The target was an ABM domain-containing protein from Streptomycetaceae.

Target sequence: MRTKQNGHPAEKLSVVYSVHVVEGGEQGFLDAYERIRKSVAAVPGHLIDRLGEPIDDSRQWVISSEWETPEHFFAWQQGEDHRALLEPLRVWVDQTQSLRFRIIQETVGAKP

Starting nanobody, numbered sequentially along the chain: QVQLQESGGGLVQPGGSLRLSCAASGYTGSDYSMNWVRQAPGEGREWVSGIYWGDGETYYADSVKGRFTIARDNVKNTLYLLMDSLKSDDTAVYYCARVGNDPDTTDSENYWGQGTQVTVSS

Here is the predicted structure of the unmutated complex.
Amino acid sequence: MRTKQNGHPAEKLSVVYSVHVVEGGEQGFLDAYERIRKSVAAVPGHLIDRLGEPIDDSRQWVISSEWETPEHFFAWQQGEDHRALLEPLRVWVDQTQSLRFRIIQETVGAKP
Amino acid sequence: QVQLQESGGGLVQPGGSLRLSCAASGYTGSDYSMNWVRQAPGEGREWVSGIYWGDGETYYADSVKGRFTIARDNVKNTLYLLMDSLKSDDTAVYYCARVGNDPDTTDSENYWGQGTQVTVSS
Repeated sequence: MRTKQNGHPAEKLSVVYSVHVVEGGEQGFLDAYERIRKSVAAVPGHLIDRLGEPIDDSRQWVISSEWETPEHFFAWQQGEDHRALLEPLRVWVDQTQSLRFRIIQETVGAKP
Repeated sequence: QVQLQESGGGLVQPGGSLRLSCAASGYTGSDYSMNWVRQAPGEGREWVSGIYWGDGETYYADSVKGRFTIARDNVKNTLYLLMDSLKSDDTAVYYCARVGNDPDTTDSENYWGQGTQVTVSS
């Protein structure tokens, strides 16, 4: 028996937010993200946030994050401050997609 | 078919005030935000202020907080930006933009006006 709550304790959530940054909007997008990352770093249950820049000409960026539980993420998403925090970013992006995954396995790379 | 038209720009001295307007047509509902974005000469665009049309909650960039006031008129479907204590680095073309709140549909497309010039110079 895995009495350490393998049956559903604090399963981490991965969130992948894929966005297309509008032409001429990159600096505005980066400025907005800087404000968001500072705010979200203090949110209960938030573990990590990563901004991925496209390596091609697509202007397709990714914000990925991990949370201790889905409940932590949804509490933040539905909070009063969330809309205010995200408003400066939303003007710079279109073609957005938000995907949520429960993390059921992870492997940390070994360093030699 | 959303159409946005800005007006009210002009030349003003530092410390002066100006009111911008953005008349909106061609849409219904309230689940969107209206925003002001500016572009100074030779610069990228900078978000200035926004308002959620449904409940009127307002948001400001730090650079304008306390000096600018965003407001709406639901009857005339018009967005305003009241600019006080203007500085030379507020000189820019000011654009009105509509941003939908549904990230999963093309109905969240952004719509932009043509812009109005604000020049702050002594």

All structures and effects on binding described here were computed, not measured.

The first step made the replacements S33->D in the binder's CDR1 and E57->D in its CDR2, and computed binding went down sharply. In the starting design, S33 hydrogen-bonded to target E87, and E57 formed a salt bridge with target R83. The variant had no reliable pose, but aspartate at 33 may have repelled that glutamate, while the shorter acid at 57 may have struggled to reach the arginine. The start remained the running best.

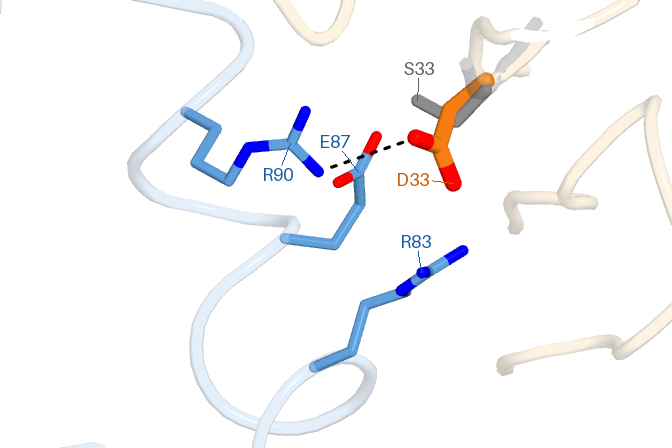
Binder S33->D beside target R83, E87 and R90, with the old side chain in gray, the new one in orange and target residues in blue. Dashes in these pictures mark polar contacts in a single prediction; the text counts only contacts that most of the models share.

The second step tried S33->N alone, which was predicted to be strongly deleterious. No trustworthy complex emerged to show what became of the hydrogen bond to target E87. Asparagine is uncharged and can also donate hydrogen bonds, so its extra bulk was a likelier problem than charge.

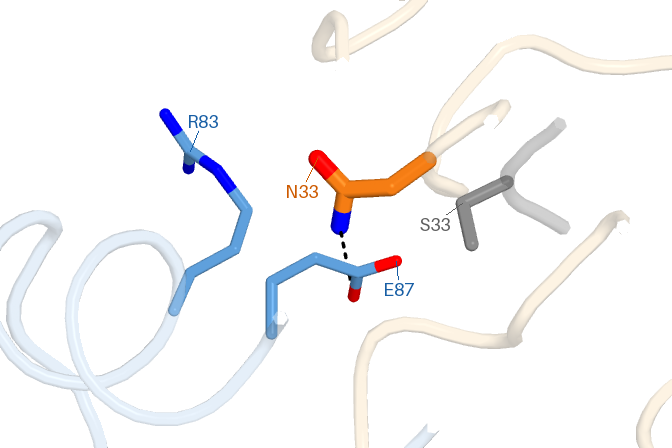
Binder S33->N with target R83 and E87.

Pairing S33->A with E109->R in CDR3 was predicted to be neutral. Alanine gave up the hydrogen bond and only grazed target E87, while position 109 had no lasting contact with either side chain. Binder P103 also lost its backbone hydrogen bond to target T96. The result suggested that smallness mattered more at 33 than the hydroxyl did. Neither replacement was kept.

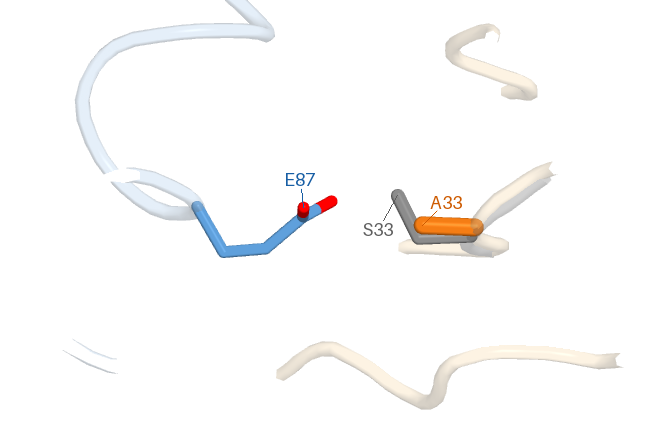
Binder S33->A next to target E87.

With D55->S in CDR2 and N110->Y in CDR3, the nanobody underperformed badly in silico. D55 had formed a salt bridge with target R83, and N110 had hydrogen-bonded to the backbone of target V93. The variant could not be placed with confidence, and either the missing charge or the bulky new ring could have been responsible.

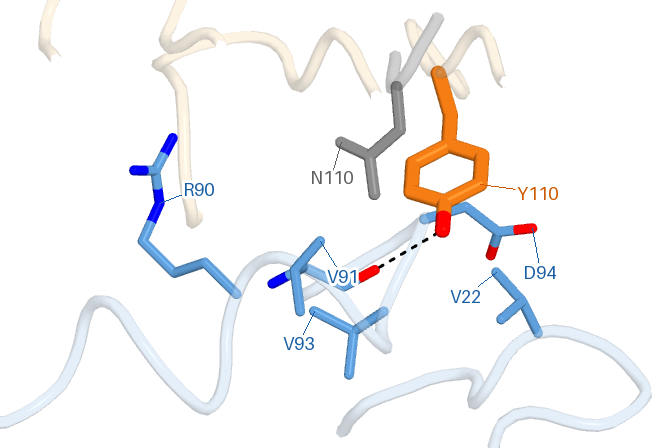
Binder N110->Y among target V22, R90, V91, V93 and D94.

The CDR1 replacement N35->R was predicted to diminish binding greatly. Asparagine had hydrogen-bonded to target E87. Arginine might seem a natural partner for that acid, yet it gave no dependable pose. Its long side chain may have lacked room, or brought positive charge too close to target R90.

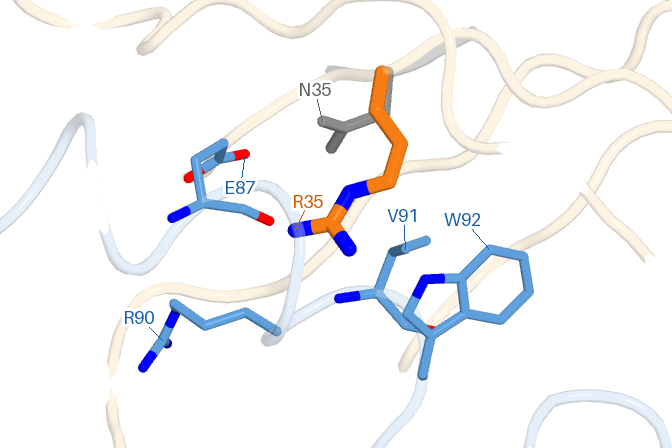
Binder N35->R, laid onto the earlier design's pose, with target E87, R90, V91 and W92.

The next step combined W53->G and Y59->F in CDR2, and computed binding went up. Position 53 had no stable contact with the target before or after. At 59, phenylalanine preserved tyrosine's packing against target R83, A84 and E87 but, lacking the hydroxyl, lost the hydrogen bond to R83. The ring therefore seemed to be what suited this helical surface.

Elsewhere, binder R45 gained a hydrogen bond to the backbone of target G24, and binder S33 lost its bond to target E87. The contacts did not settle which replacement helped. Both were carried forward in the new running best.

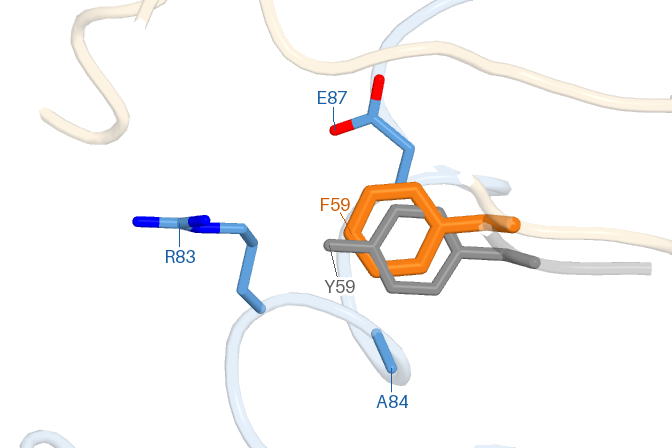
Binder Y59->F against target R83, A84 and E87.

On that background, S33->D with the reversal F59->Y sent computed binding far down. S33 had been only lightly touching target E87 and R90, while F59 lay against target R83, A84 and E87. The variant's pose was uncertain. Since the starting design had accommodated tyrosine, suspicion fell mainly on the aspartate.

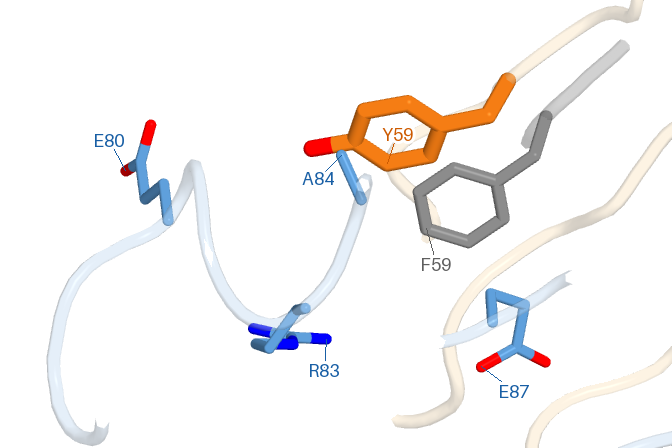
Binder F59->Y with target E80, R83, A84 and E87.

Together, D55->Y and the CDR3 replacement G100->F were predicted to be highly deleterious. The first removed an acid paired with target R83, and the second put a large ring on a glycine whose backbone hydrogen-bonded to target R90. Lost attraction and crowding were both plausible causes, although there was no credible pose in which to check them.

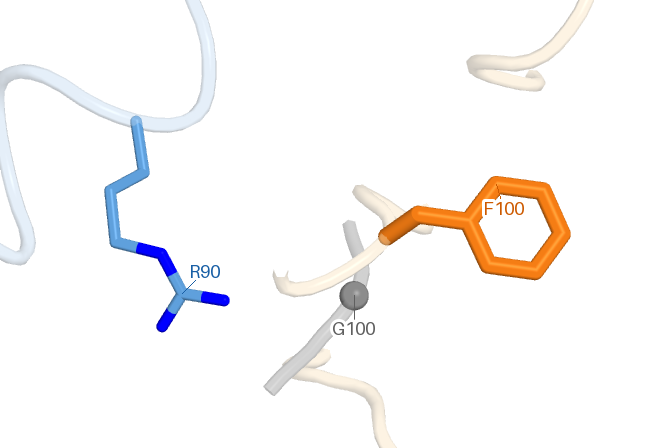
Binder G100->F, overlaid on the earlier design's pose, near target R90.

A variant carrying S33->T and, in CDR3, T105->M underperformed the running best by a wide margin in silico. Both original residues made only marginal contact, S33 with target E87 and R90, and T105 with target T96. The new contacts could not be modelled reliably. Even threonine's extra methyl group may have been too much at 33, though the methionine could not be ruled out.

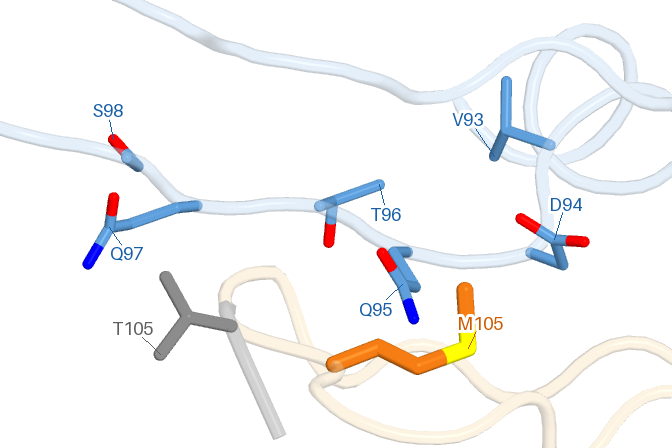
Binder T105->M alongside target V93, D94, Q95, T96, Q97 and S98.

When S33->D was made by itself, computed binding again dropped steeply. Serine's light contact with target E87 and R90 gave way to a complex with no well-defined arrangement. This step showed that the aspartate alone was enough for a large predicted loss, probably because it put a bigger, negatively charged group beside the target's glutamate.

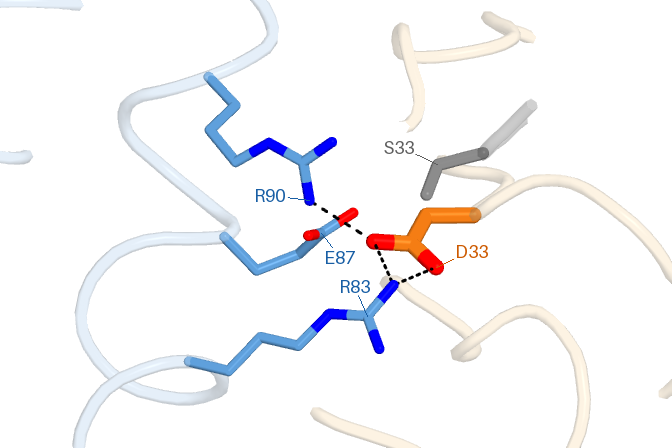
Binder S33->D near target R83, E87 and R90.

G100->P in CDR3 was predicted to boost binding. Glycine's backbone hydrogen bond to target R90 disappeared, and proline only brushed that residue. Binder S33 regained its hydrogen bond to target E87, while binder W112 stopped packing against target W92.

These exchanges did not clearly explain the gain. Because glycine is very flexible and proline restricts the backbone, one possibility is that the loop was held closer to its bound shape. The running best now carried G53, F59 and P100.

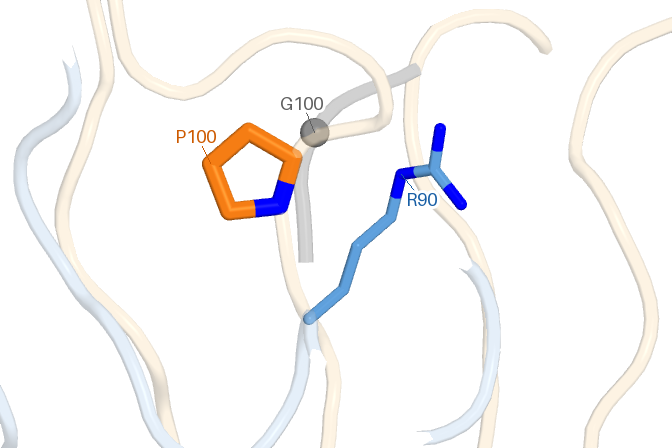
Binder G100->P beside target R90.

With F59->W, computed binding went down. Tryptophan rested against target R83, A84 and E87, just as phenylalanine had, so the contacts offered no clear reason. The larger ring reached no new partner and may have fitted the helix less well. F59 was retained.

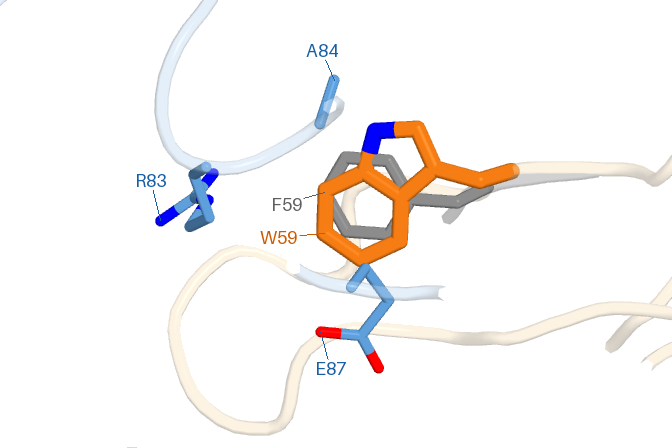
Binder F59->W against target R83, A84 and E87.

The following step joined E57->W to S108->R in CDR3 and was predicted to diminish binding severely. Tryptophan packed against target E80 and R83, but the salt bridge to R83 was gone. At 108, serine's faint contact with target D94 became arginine packing against target T96. The added packing apparently could not make up for the lost charge pair, although the arginine may have carried its own cost.

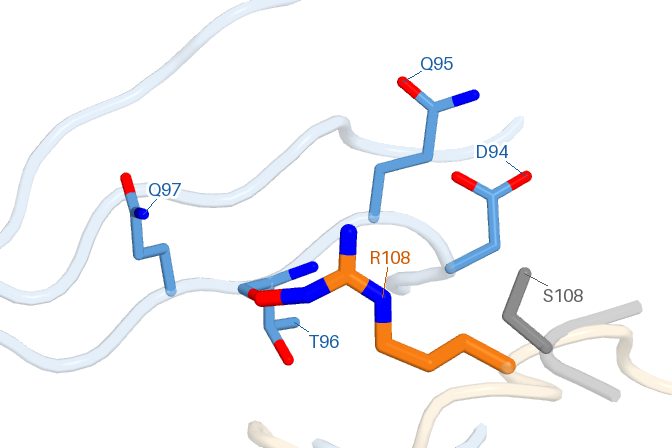
Binder S108->R with target D94, Q95, T96 and Q97.

Computed binding also fell a long way with D55->Q and the CDR3 replacement V99->Y. Glutamine could not supply the charge that D55 had offered target R83, and tyrosine was perhaps too large for the spot where V99 nestled against target R90 and V91. No convincing pose was obtained. Every variant lacking D55 fared poorly, but each also carried a second replacement.

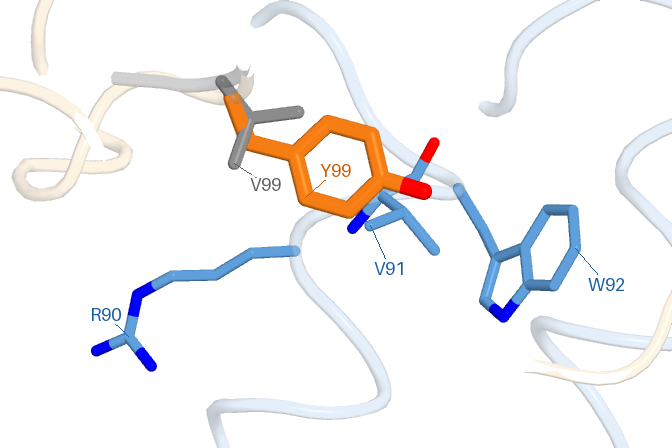
Binder V99->Y, superimposed on the earlier design's pose, with target R90, V91 and W92.

S33->K combined with N101->E in CDR3 was predicted to be very deleterious. In place of serine's hydrogen bond, lysine formed a salt bridge with target E87 and packed against target E87 and R90. Position 101 kept its backbone hydrogen bond to target R90, and binder P103 gained packing on that same arginine.

These favorable-looking contacts did not account for the loss. Confining a long, charged side chain and stripping away its water can cost more than a salt bridge returns, which may have happened here.

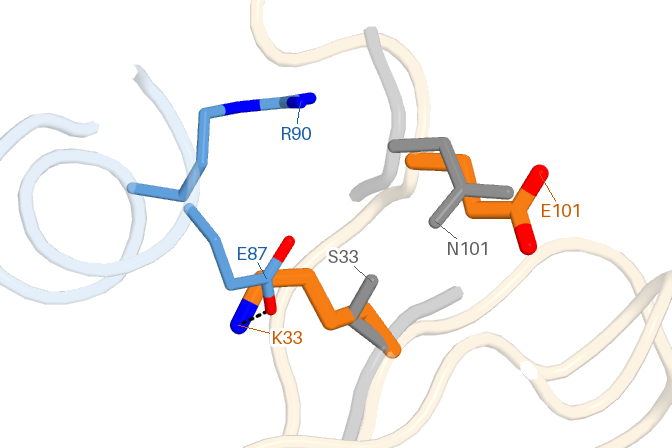
Binder S33->K and N101->E with target E87 and R90.

The CDR3 replacement D104->Q left computed binding essentially unchanged. Aspartate had skimmed target T96, Q97 and S98, whereas glutamine made a backbone hydrogen bond to T96 and packed against S98. Binder W112 also recovered its contact with target W92. The added contacts brought no clear predicted benefit, and the running best kept D104.

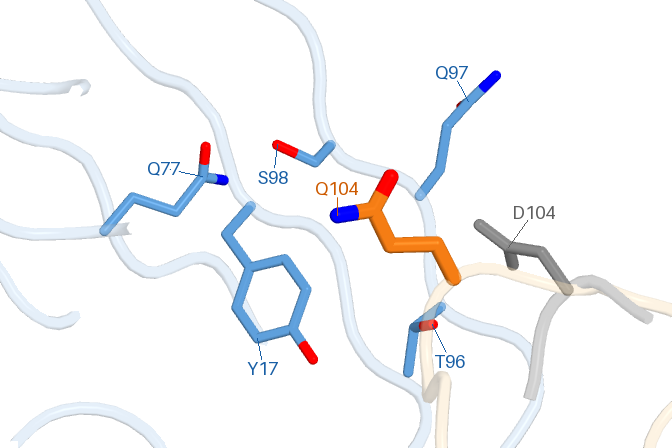
Binder D104->Q among target Y17, Q77, T96, Q97 and S98.

Changing two neighbors at once, P103->G and D104->F, produced a variant that underperformed in silico. Position 103 traded packing against target T96 for a backbone hydrogen bond to it, and phenylalanine made only glancing contact with target Q97. A looser loop or a hydrophobic ring left largely exposed could have explained the decline.

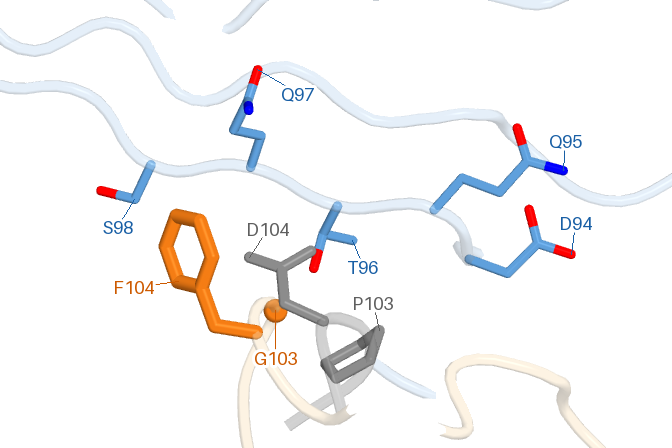
Binder P103->G and D104->F alongside target D94, Q95, T96, Q97 and S98.

N110->I was predicted to be neutral. Isoleucine lost the hydrogen bond to the backbone of target V93, maintained packing against target D94 and added contact with target V91, which binder W112 no longer packed against. The hydrophobic gain seemed roughly to offset the losses, and N110 stayed.

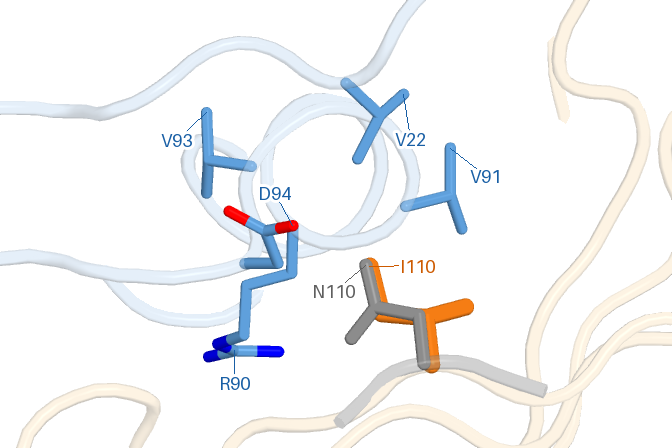
Binder N110->I with target V22, R90, V91, V93 and D94.

With V99->E, computed binding went down drastically. Valine had packed against target R90 and V91, and the glutamate variant found no reliable placement. Despite the nearby arginine, this site appeared to suit a compact, nonpolar side chain better than an acid that would have to shed water.

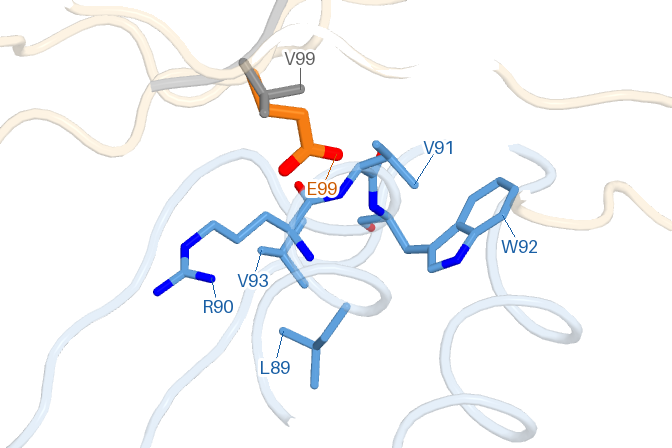
Binder V99->E, laid onto the earlier design's pose, with target L89, R90, V91, W92 and V93.

The best design overall carried W53->G, Y59->F and G100->P. It far outperformed the start in silico, and its interface was predicted with moderate confidence.

Final nanobody: QVQLQESGGGLVQPGGSLRLSCAASGYTGSDYSMNWVRQAPGEGREWVSGIYGGDGETFYADSVKGRFTIARDNVKNTLYLLMDSLKSDDTAVYYCARVPNDPDTTDSENYWGQGTQVTVSS

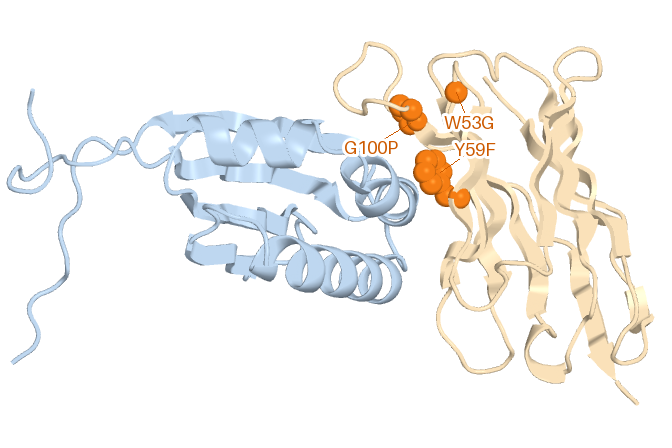
The whole final complex, with the target in pale blue, the binder in pale orange and the side chains that differ from the start as orange spheres.

Against this target, the predictions favored a binder that covered the helical surface from R83 to W92. Around target R83, that meant acids at binder positions 55 and 57 and aromatic rings at 52 and 59, with phenylalanine preferred to tryptophan at 59. Facing target E87, binder position 33 was best kept small, as serine or perhaps alanine. The hydrophobic patch of target P88, V91 and W92 was met by the binder's nonpolar V37, W47, V99 and W112, together with the compact N35.

In CDR3, the predictions preferred proline to glycine at 100, with the backbone of binder N101 bonded to target R90 and binder P103 resting on target T96. Binder R45 hydrogen-bonded to the backbone of target E23 and G24. Binder position 110 accepted asparagine or isoleucine, and 104 accepted aspartate or glutamine.

The clearest things to avoid in the binder were larger or acidic residues at 33, arginine at 35 and an acid at 99. On the weaker evidence of paired replacements, the predictions also argued against giving up the acids at 55 and 57 or placing bulky rings at 99, 100 and 110.